User: The target is a siderophore-interacting protein from Chitinophaga.

Target sequence: MNLVKRAAISLLENALGKTGTVLSVRSWQPATFFEIEAHFPEMSMDKWTVAQHMKVKVAEGVYRDYTPACWDAAAKVCTLLVDAVQDGPGANWARNLKAGDVITHVGVGSALHRPETTGAMYALGDLSALGHFLALAQLAQSPVTTVIAAKEPMHREYLEKFSGVTHVLQHDKGGEAALLQWWQQHQPGNGTIYVAGHMYTCIALRKAIKAGGFEGRIKVAGFWK

Starting binder: SEKAKRELTQHLRDAMALVAQHVANAIEQAGGDRREDARLTRIHDSNIAALIALYNREMRKLN

This is the structural model for those sequences.
Amino acid sequence: MNLVKRAAISLLENALGKTGTVLSVRSWQPATFFEIEAHFPEMSMDKWTVAQHMKVKVAEGVYRDYTPACWDAAAKVCTLLVDAVQDGPGANWARNLKAGDVITHVGVGSALHRPETTGAMYALGDLSALGHFLALAQLAQSPVTTVIAAKEPMHREYLEKFSGVTHVLQHDKGGEAALLQWWQQHQPGNGTIYVAGHMYTCIALRKAIKAGGFEGRIKVAGFWK
Amino acid sequence: SEKAKRELTQHLRDAMALVAQHVANAIEQAGGDRREDARLTRIHDSNIAALIALYNREMRKLN
Repeated sequence: MNLVKRAAISLLENALGKTGTVLSVRSWQPATFFEIEAHFPEMSMDKWTVAQHMKVKVAEGVYRDYTPACWDAAAKVCTLLVDAVQDGPGANWARNLKAGDVITHVGVGSALHRPETTGAMYALGDLSALGHFLALAQLAQSPVTTVIAAKEPMHREYLEKFSGVTHVLQHDKGGEAALLQWWQQHQPGNGTIYVAGHMYTCIALRKAIKAGGFEGRIKVAGFWK
Repeated sequence: SEKAKRELTQHLRDAMALVAQHVANAIEQAGGDRREDARLTRIHDSNIAALIALYNREMRKLN
């Protein structure tokens, strides 16, 4: 990280830094996915109309974006869902987090996806997109069909317990084939399809769905490569 | 060197964009509160001035 960027991050942290308190941490099996429930007393969650990115400090000078999900605006509590399959500062942070710990962040901003007010809504992706899709579903005024492809059997069992997840798919070598097969079997002709997670999978799905004659909107968010 | 100067200038541009992005996010979170908007604008301007001062100091080292 260059000197000027480090200075910018320090200035922002000093000027805009805020804190939350961890209420609970649930580690999935295998421990590459974490549910982090936290209280953010300075957050105006009642004003959210689109999915949000919270910029969370995960190490000195290192920030990661997580989408707050399952929030209670009156209590100022939400859940951060962290996909920690790849090693890195975010994964290390999540593995070491416990109730009572402080979360430092510099606030939220638009994740660019809002639920549509008309038509059917479909959300297709992997575990890295779970928080994003749960946030969309909570904001939506009508049901969102949420489809998550997950490699680990125990992770799929955890997913089946979420009321905001409609279909849980197995994949062997990535979610692309499983998600595409789901699309081909269900073939909604119109509406809005949100695709998020693995960047190359998202691009491939958008291309295939358009080629298959879908007449609605397709919105893509790549979270990892 | 000329390459080092171009790199430092690009680093300043990137840093100013980062500050602007975070301040814009904070303004959006404030929901139209005029007093908070003014405070956040002053934070933006102050942080930009500090980055420019750092840039000028580092640029002088390259001359």

All structures and binding outcomes here are predicted, and none are measured.

Sort the binder swap M16Q by predicted binding: stronger, weaker or no change?

Model: Stronger in the prediction, so it becomes the baseline. Neither Met16 nor Gln16, in binder helix 1, touches the target steadily, so contacts don't explain the gain.

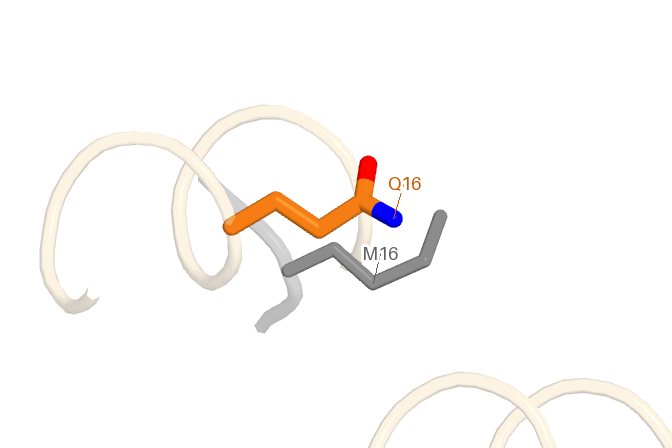
M16Q, old side chain gray and new orange, with no target residue (otherwise blue) close enough to draw. The close-ups each come from a single predicted structure, whose polar contacts are dashed; the text counts only contacts that most of the models share.

User: Give me a call on R13K: keep, cut or indifferent?

Model: Indifferent; predicted binding is flat, and Arg13 stays. Both side chains are positive, and neither makes lasting contact with the target.

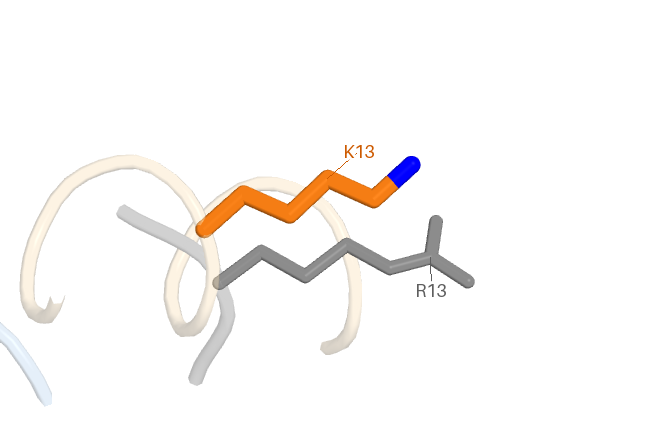
R13K, with no target residue near enough to show.

User: Do A15V, E28D, R39A and E58R together improve predicted binding?

Model: No, they make it far worse. In the baseline, binder Ala15 and Glu58 rest against target Val4 and Leu3 respectively, while binder Glu28 and Arg39 only graze the surface. The mutant cannot be placed reliably. Valine may crowd alanine's spot, but no swap can be singled out.

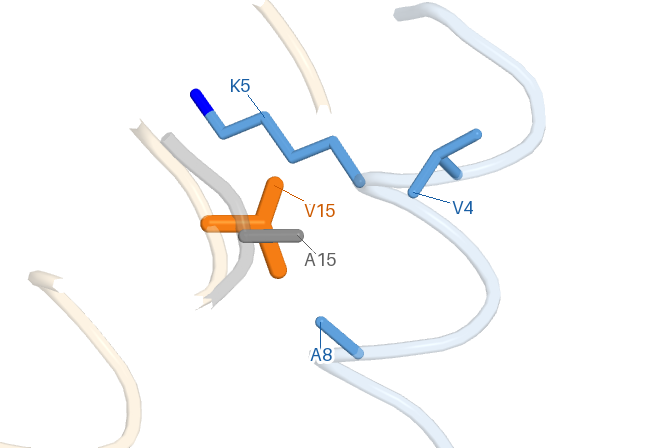
A15V overlaid on the baseline pose, with target Val4, Lys5 and Ala8.

User: Which bin for L18E with H22T: stronger, weaker or unchanged?

Model: A stronger predicted binder, and the new baseline. In helix 1, Leu18 lies against target Leu12, whereas Glu18 forms a salt bridge with target Lys55. Binder His22 contacts that leucine and lysine; the smaller Thr22 meets target Leu12 and Val106. The pair plausibly matches charge to charge and a compact side chain to a hydrophobic patch, outweighing binder Asn25's lost hydrogen bond to the target's Val108 backbone.

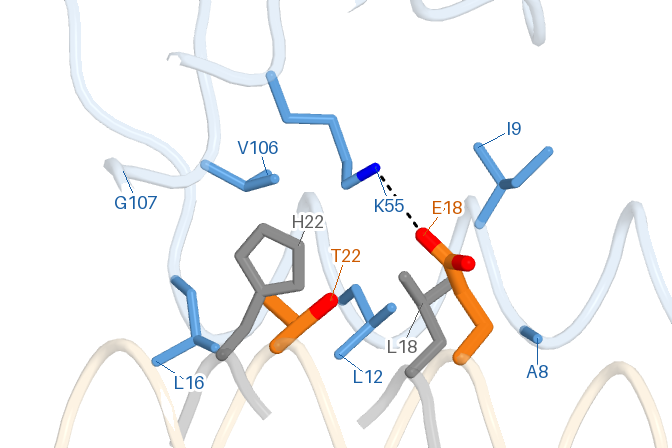
L18E and H22T with target Leu12, Lys55 and Val106.

User: Keep, cut or indifferent on Q16M with N47S?

Model: Cut; computed binding worsens. Binder Ser47, in helix 2, touches target Leu11 as Asn47 does, and position 16 still has no steady partner. The contacts reveal little, though restoring methionine undoes an earlier gain.

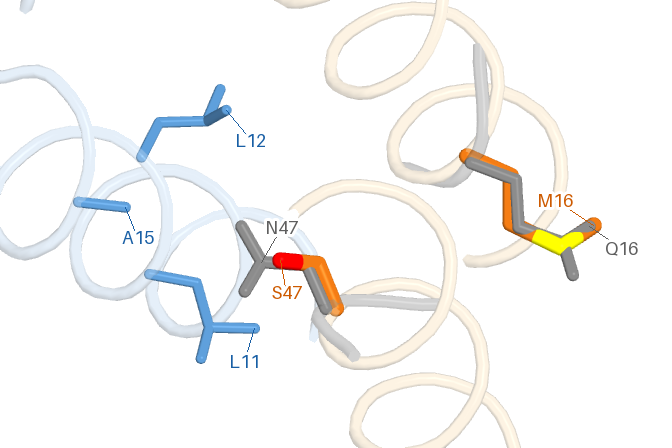
Q16M and N47S, with target Leu11, Leu12 and Ala15.

User: Does combining L12F, E18Q, T22V and N25V help?

Model: No, predicted binding is far worse. Neutral Gln18 gives up the salt bridge to target Lys55, and Val22 keeps target Leu12 but loses Val106. Binder Phe12 and Val25 retain their predecessors' contacts. Elsewhere, binder Ile43 gains target Leu16, and binder Leu54 loses target Leu3. The missing charge pair is a plausible cause, though it isn't isolated.

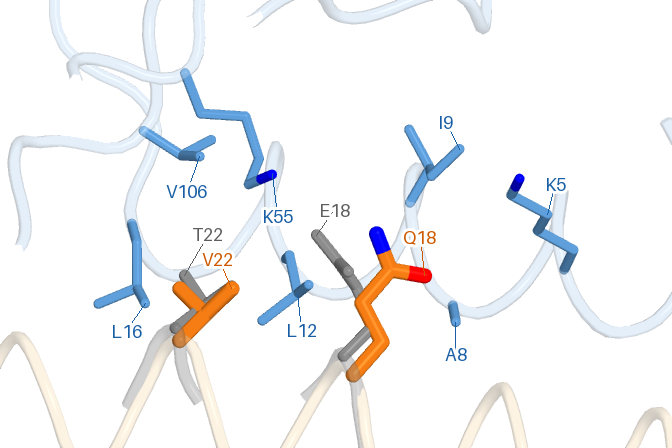
E18Q and T22V with target Leu12, Lys55 and Val106.

User: Sort L8F with L54E: stronger, weaker or no change?

Model: Much weaker, as modelled. Binder Phe8 engages target Val4 more than Leu8 does. But where binder Leu54 covers target Leu3 and Val4, Glu54 merely brushes target Ala7. Putting a charge on that hydrophobic patch probably costs more than phenylalanine adds.

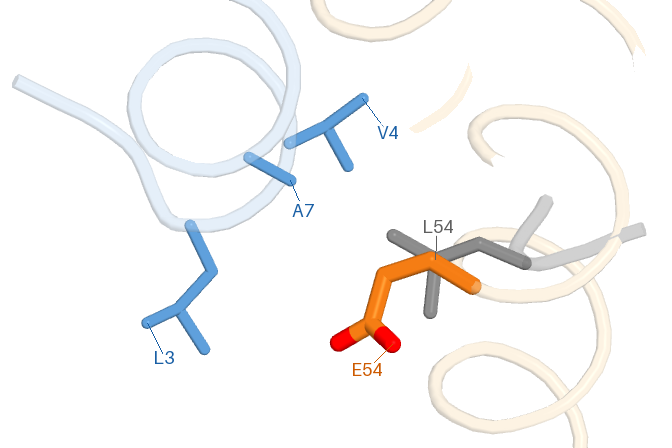
L54E with target Leu3, Val4 and Ala7.

User: What's your call on H11D, H44Y, D45N and N47I together?

Model: Keep; predicted binding improves, and all four enter the baseline. Binder His11 sits against target Asn2 and Val4, while Asp11 forms a salt bridge with target Lys5. Binder Ile47 reaches target Leu12 as well as Leu11, although binder Ala50 loosens from the latter. Positions 44 and 45 have no steady contacts before or after. The charge pairing and hydrophobic contact may both contribute.

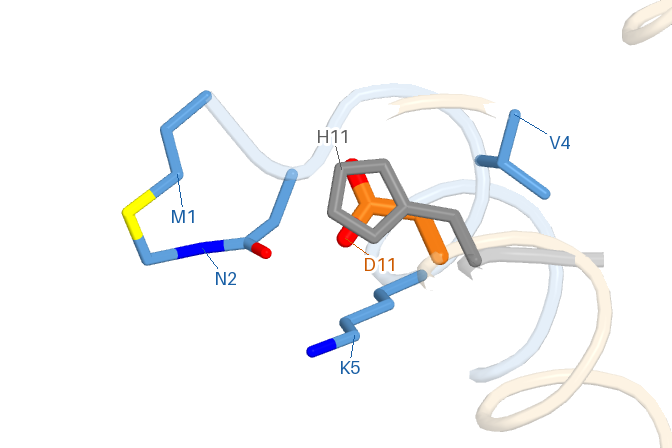
H11D with target Met1, Asn2, Val4 and Lys5.

User: Does I47E improve modelled binding?

Model: No, it makes it far worse. Glu47 meets target Leu11 and Leu12 just as Ile47 does, so the likely problem is chemistry: a carboxylate sheds water there, and leucines offer nothing to compensate.

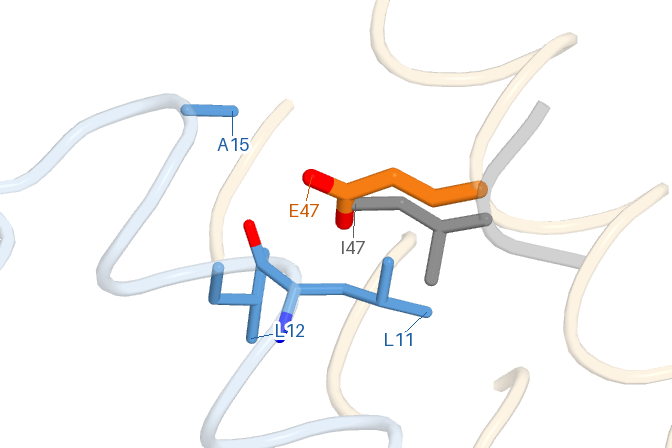
I47E with target Leu11, Leu12 and Ala15.

User: Is L40E stronger, weaker or unchanged?

Model: Weaker, by prediction. At this helix 2 position, both leucine and glutamate only skim target Leu16. Charge may be unwelcome beside it, but such faint contact leaves the reason uncertain.

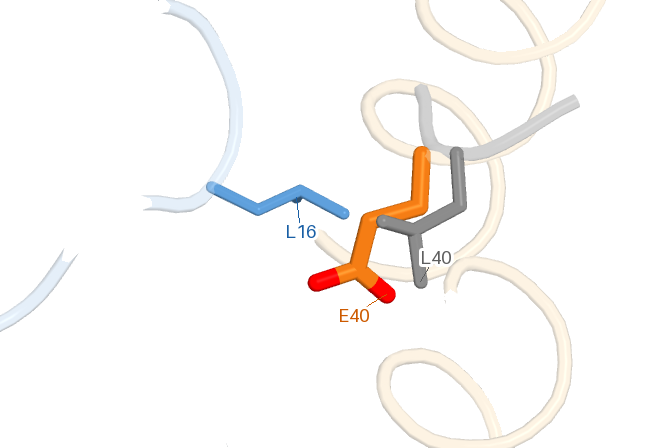
L40E with target Leu16.

User: Keep, cut or indifferent for A15S?

Model: Indifferent; computed binding is about level, so the binder retains Ala15. Serine preserves contact with target Val4 and hydrogen-bonds to the target's Lys5 backbone, while binder Asp11 gains backbone bonds to target Leu3 and Val4. However, binder Asp14 loses its salt bridge to target Lys5, perhaps cancelling those gains.

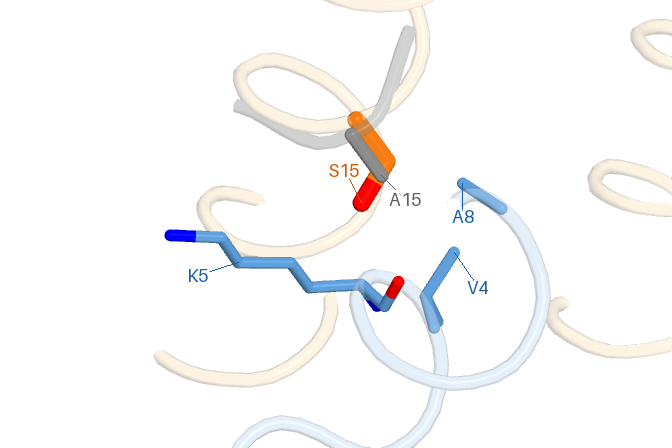
A15S with target Val4, Lys5 and Ala8.

User: Does the mutant with D11E, D14E, A50P and I52V do better?

Model: No, it's predicted to be roughly neutral, and the baseline stands. Binder Glu11 trades the salt bridge with target Lys5 for backbone hydrogen bonds to target Leu3, Val4 and Lys5, while Glu14 preserves Asp14's bridge. Binder position 50 still hardly reaches the target, and 52 has no steady contact. Proline often strains helices, but no net penalty appears in this combination.

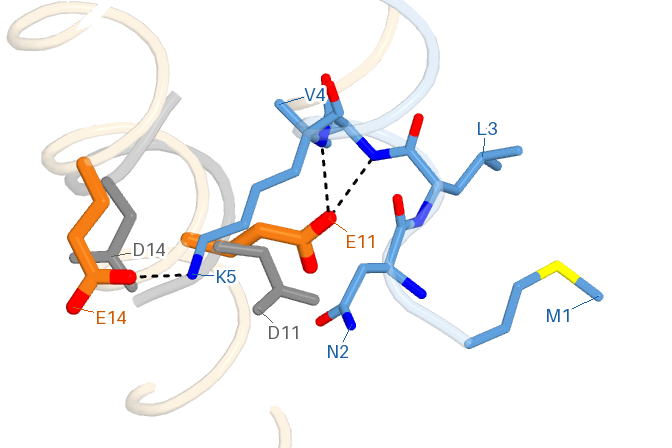
D11E and D14E with target Asn2, Leu3, Val4 and Lys5.

User: Which bin does D14E with N25Q fall into?

Model: Weaker predicted binder. Glu14 maintains the bridge to target Lys5. Binder Asn25 lies against target Val108 and Gly109, but the longer Gln25 holds only the glycine. That loss is the likelier cause, though neither swap appears alone.

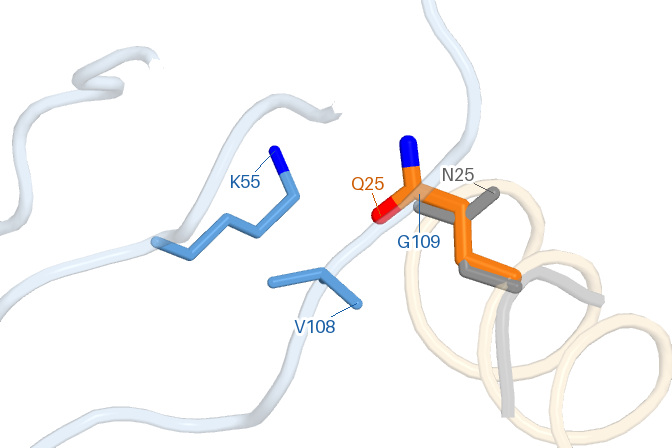
N25Q with target Lys55, Val108 and Gly109.

User: Give me a call on V23L with N25L.

Model: Cut; expected binding worsens sharply. Binder Leu23 settles against target Leu16, which Val23 only grazes, but Leu25 loses target Val108. Binder Asp11 gains backbone bonds and Asp14 loses its bridge, as in the neutral A15S mutant. That suggests the trouble lies with fit around positions 23 and 25.

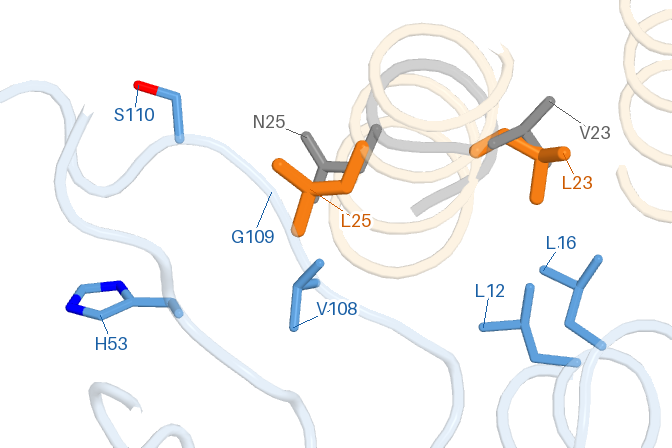
V23L and N25L with target Leu12, Leu16, Val108 and Gly109.

User: Does I47L improve predicted binding?

Model: No, it's about neutral, so Ile47 stays. Leucine keeps target Leu11 and Leu12 and adds target Ala15, which binder Ile43 gives up. Either hydrophobic shape seems to suit this patch.

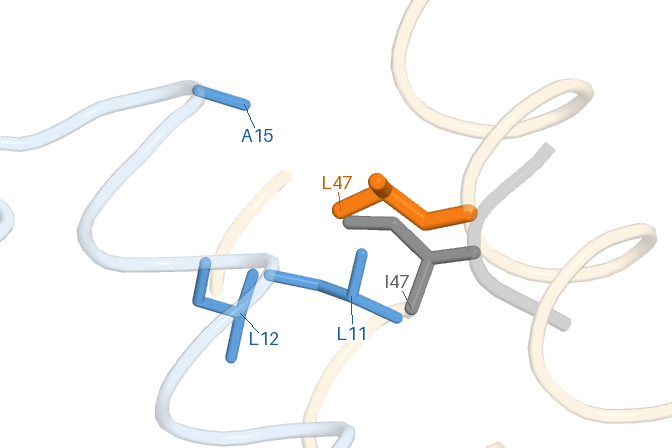
I47L with target Leu11, Leu12 and Ala15.

User: Sort E18D with Q29V: stronger, weaker or no change?

Model: Weaker in the prediction. Binder Asp18 still pairs with target Lys55. Val29 cannot make Gln29's hydrogen bond to target Gln52 and scarcely reaches target Val108, which binder Asn25 also loses. Those losses could explain the drop, though the shorter acid may contribute.

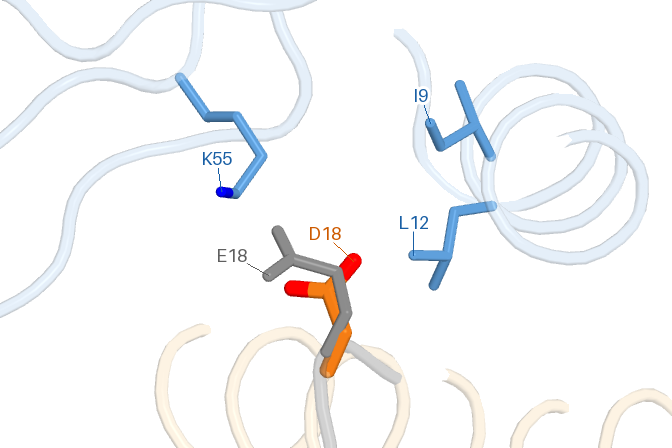
E18D with target Ile9, Leu12 and Lys55.

User: Which design is best overall, and what does this target want?

Model: The baseline carrying H11D, M16Q, L18E, H22T, H44Y, D45N and N47I is best. It is predicted to bind far better than the start, with a confidently modelled interface.

Final binder: SEKAKRELTQDLRDAQAEVAQTVANAIEQAGGDRREDARLTRIYNSIIAALIALYNREMRKLN

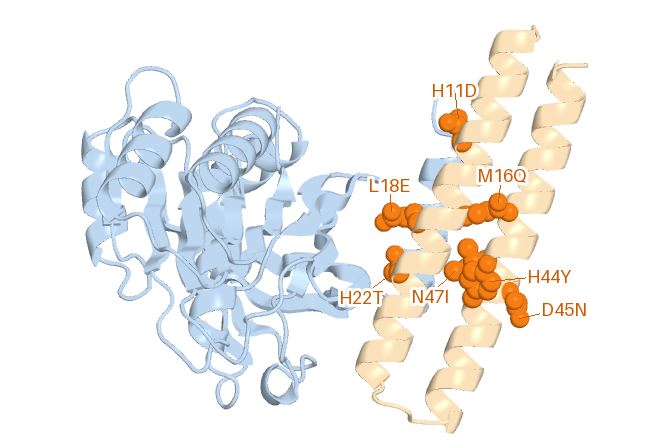
The final complex, target pale blue and binder pale orange, with side chains that differ from the start as orange spheres.

On binder helix 1, the predictions favor acids facing lysines: Asp11 and Asp14 for target Lys5, and Glu18 for target Lys55. They favor a small residue at 15 against target Val4, and compact Val19 and Thr22 against target Leu12. Farther along, binder Asn25 fits target Val108 and Gly109, while binder Glu28 and Gln29 hydrogen-bond to target Ser110 and Gln52 respectively. Glutamine is preferred to methionine at 16, for no evident contact reason.

On helix 2, they favor hydrophobic side chains along the target's helix: Ile43 on target Ala15, isoleucine or leucine at 47 on target Leu11 and Leu12, Leu51 on target Ala7 and Ala8, and Leu54 on target Leu3 and Val4.

They disfavor glutamate at binder positions 40 and especially 47. Less certainly, since the evidence comes from combined swaps, they argue against glutamate at 54, removing the charge at 18, and replacing Asn25 or Gln29.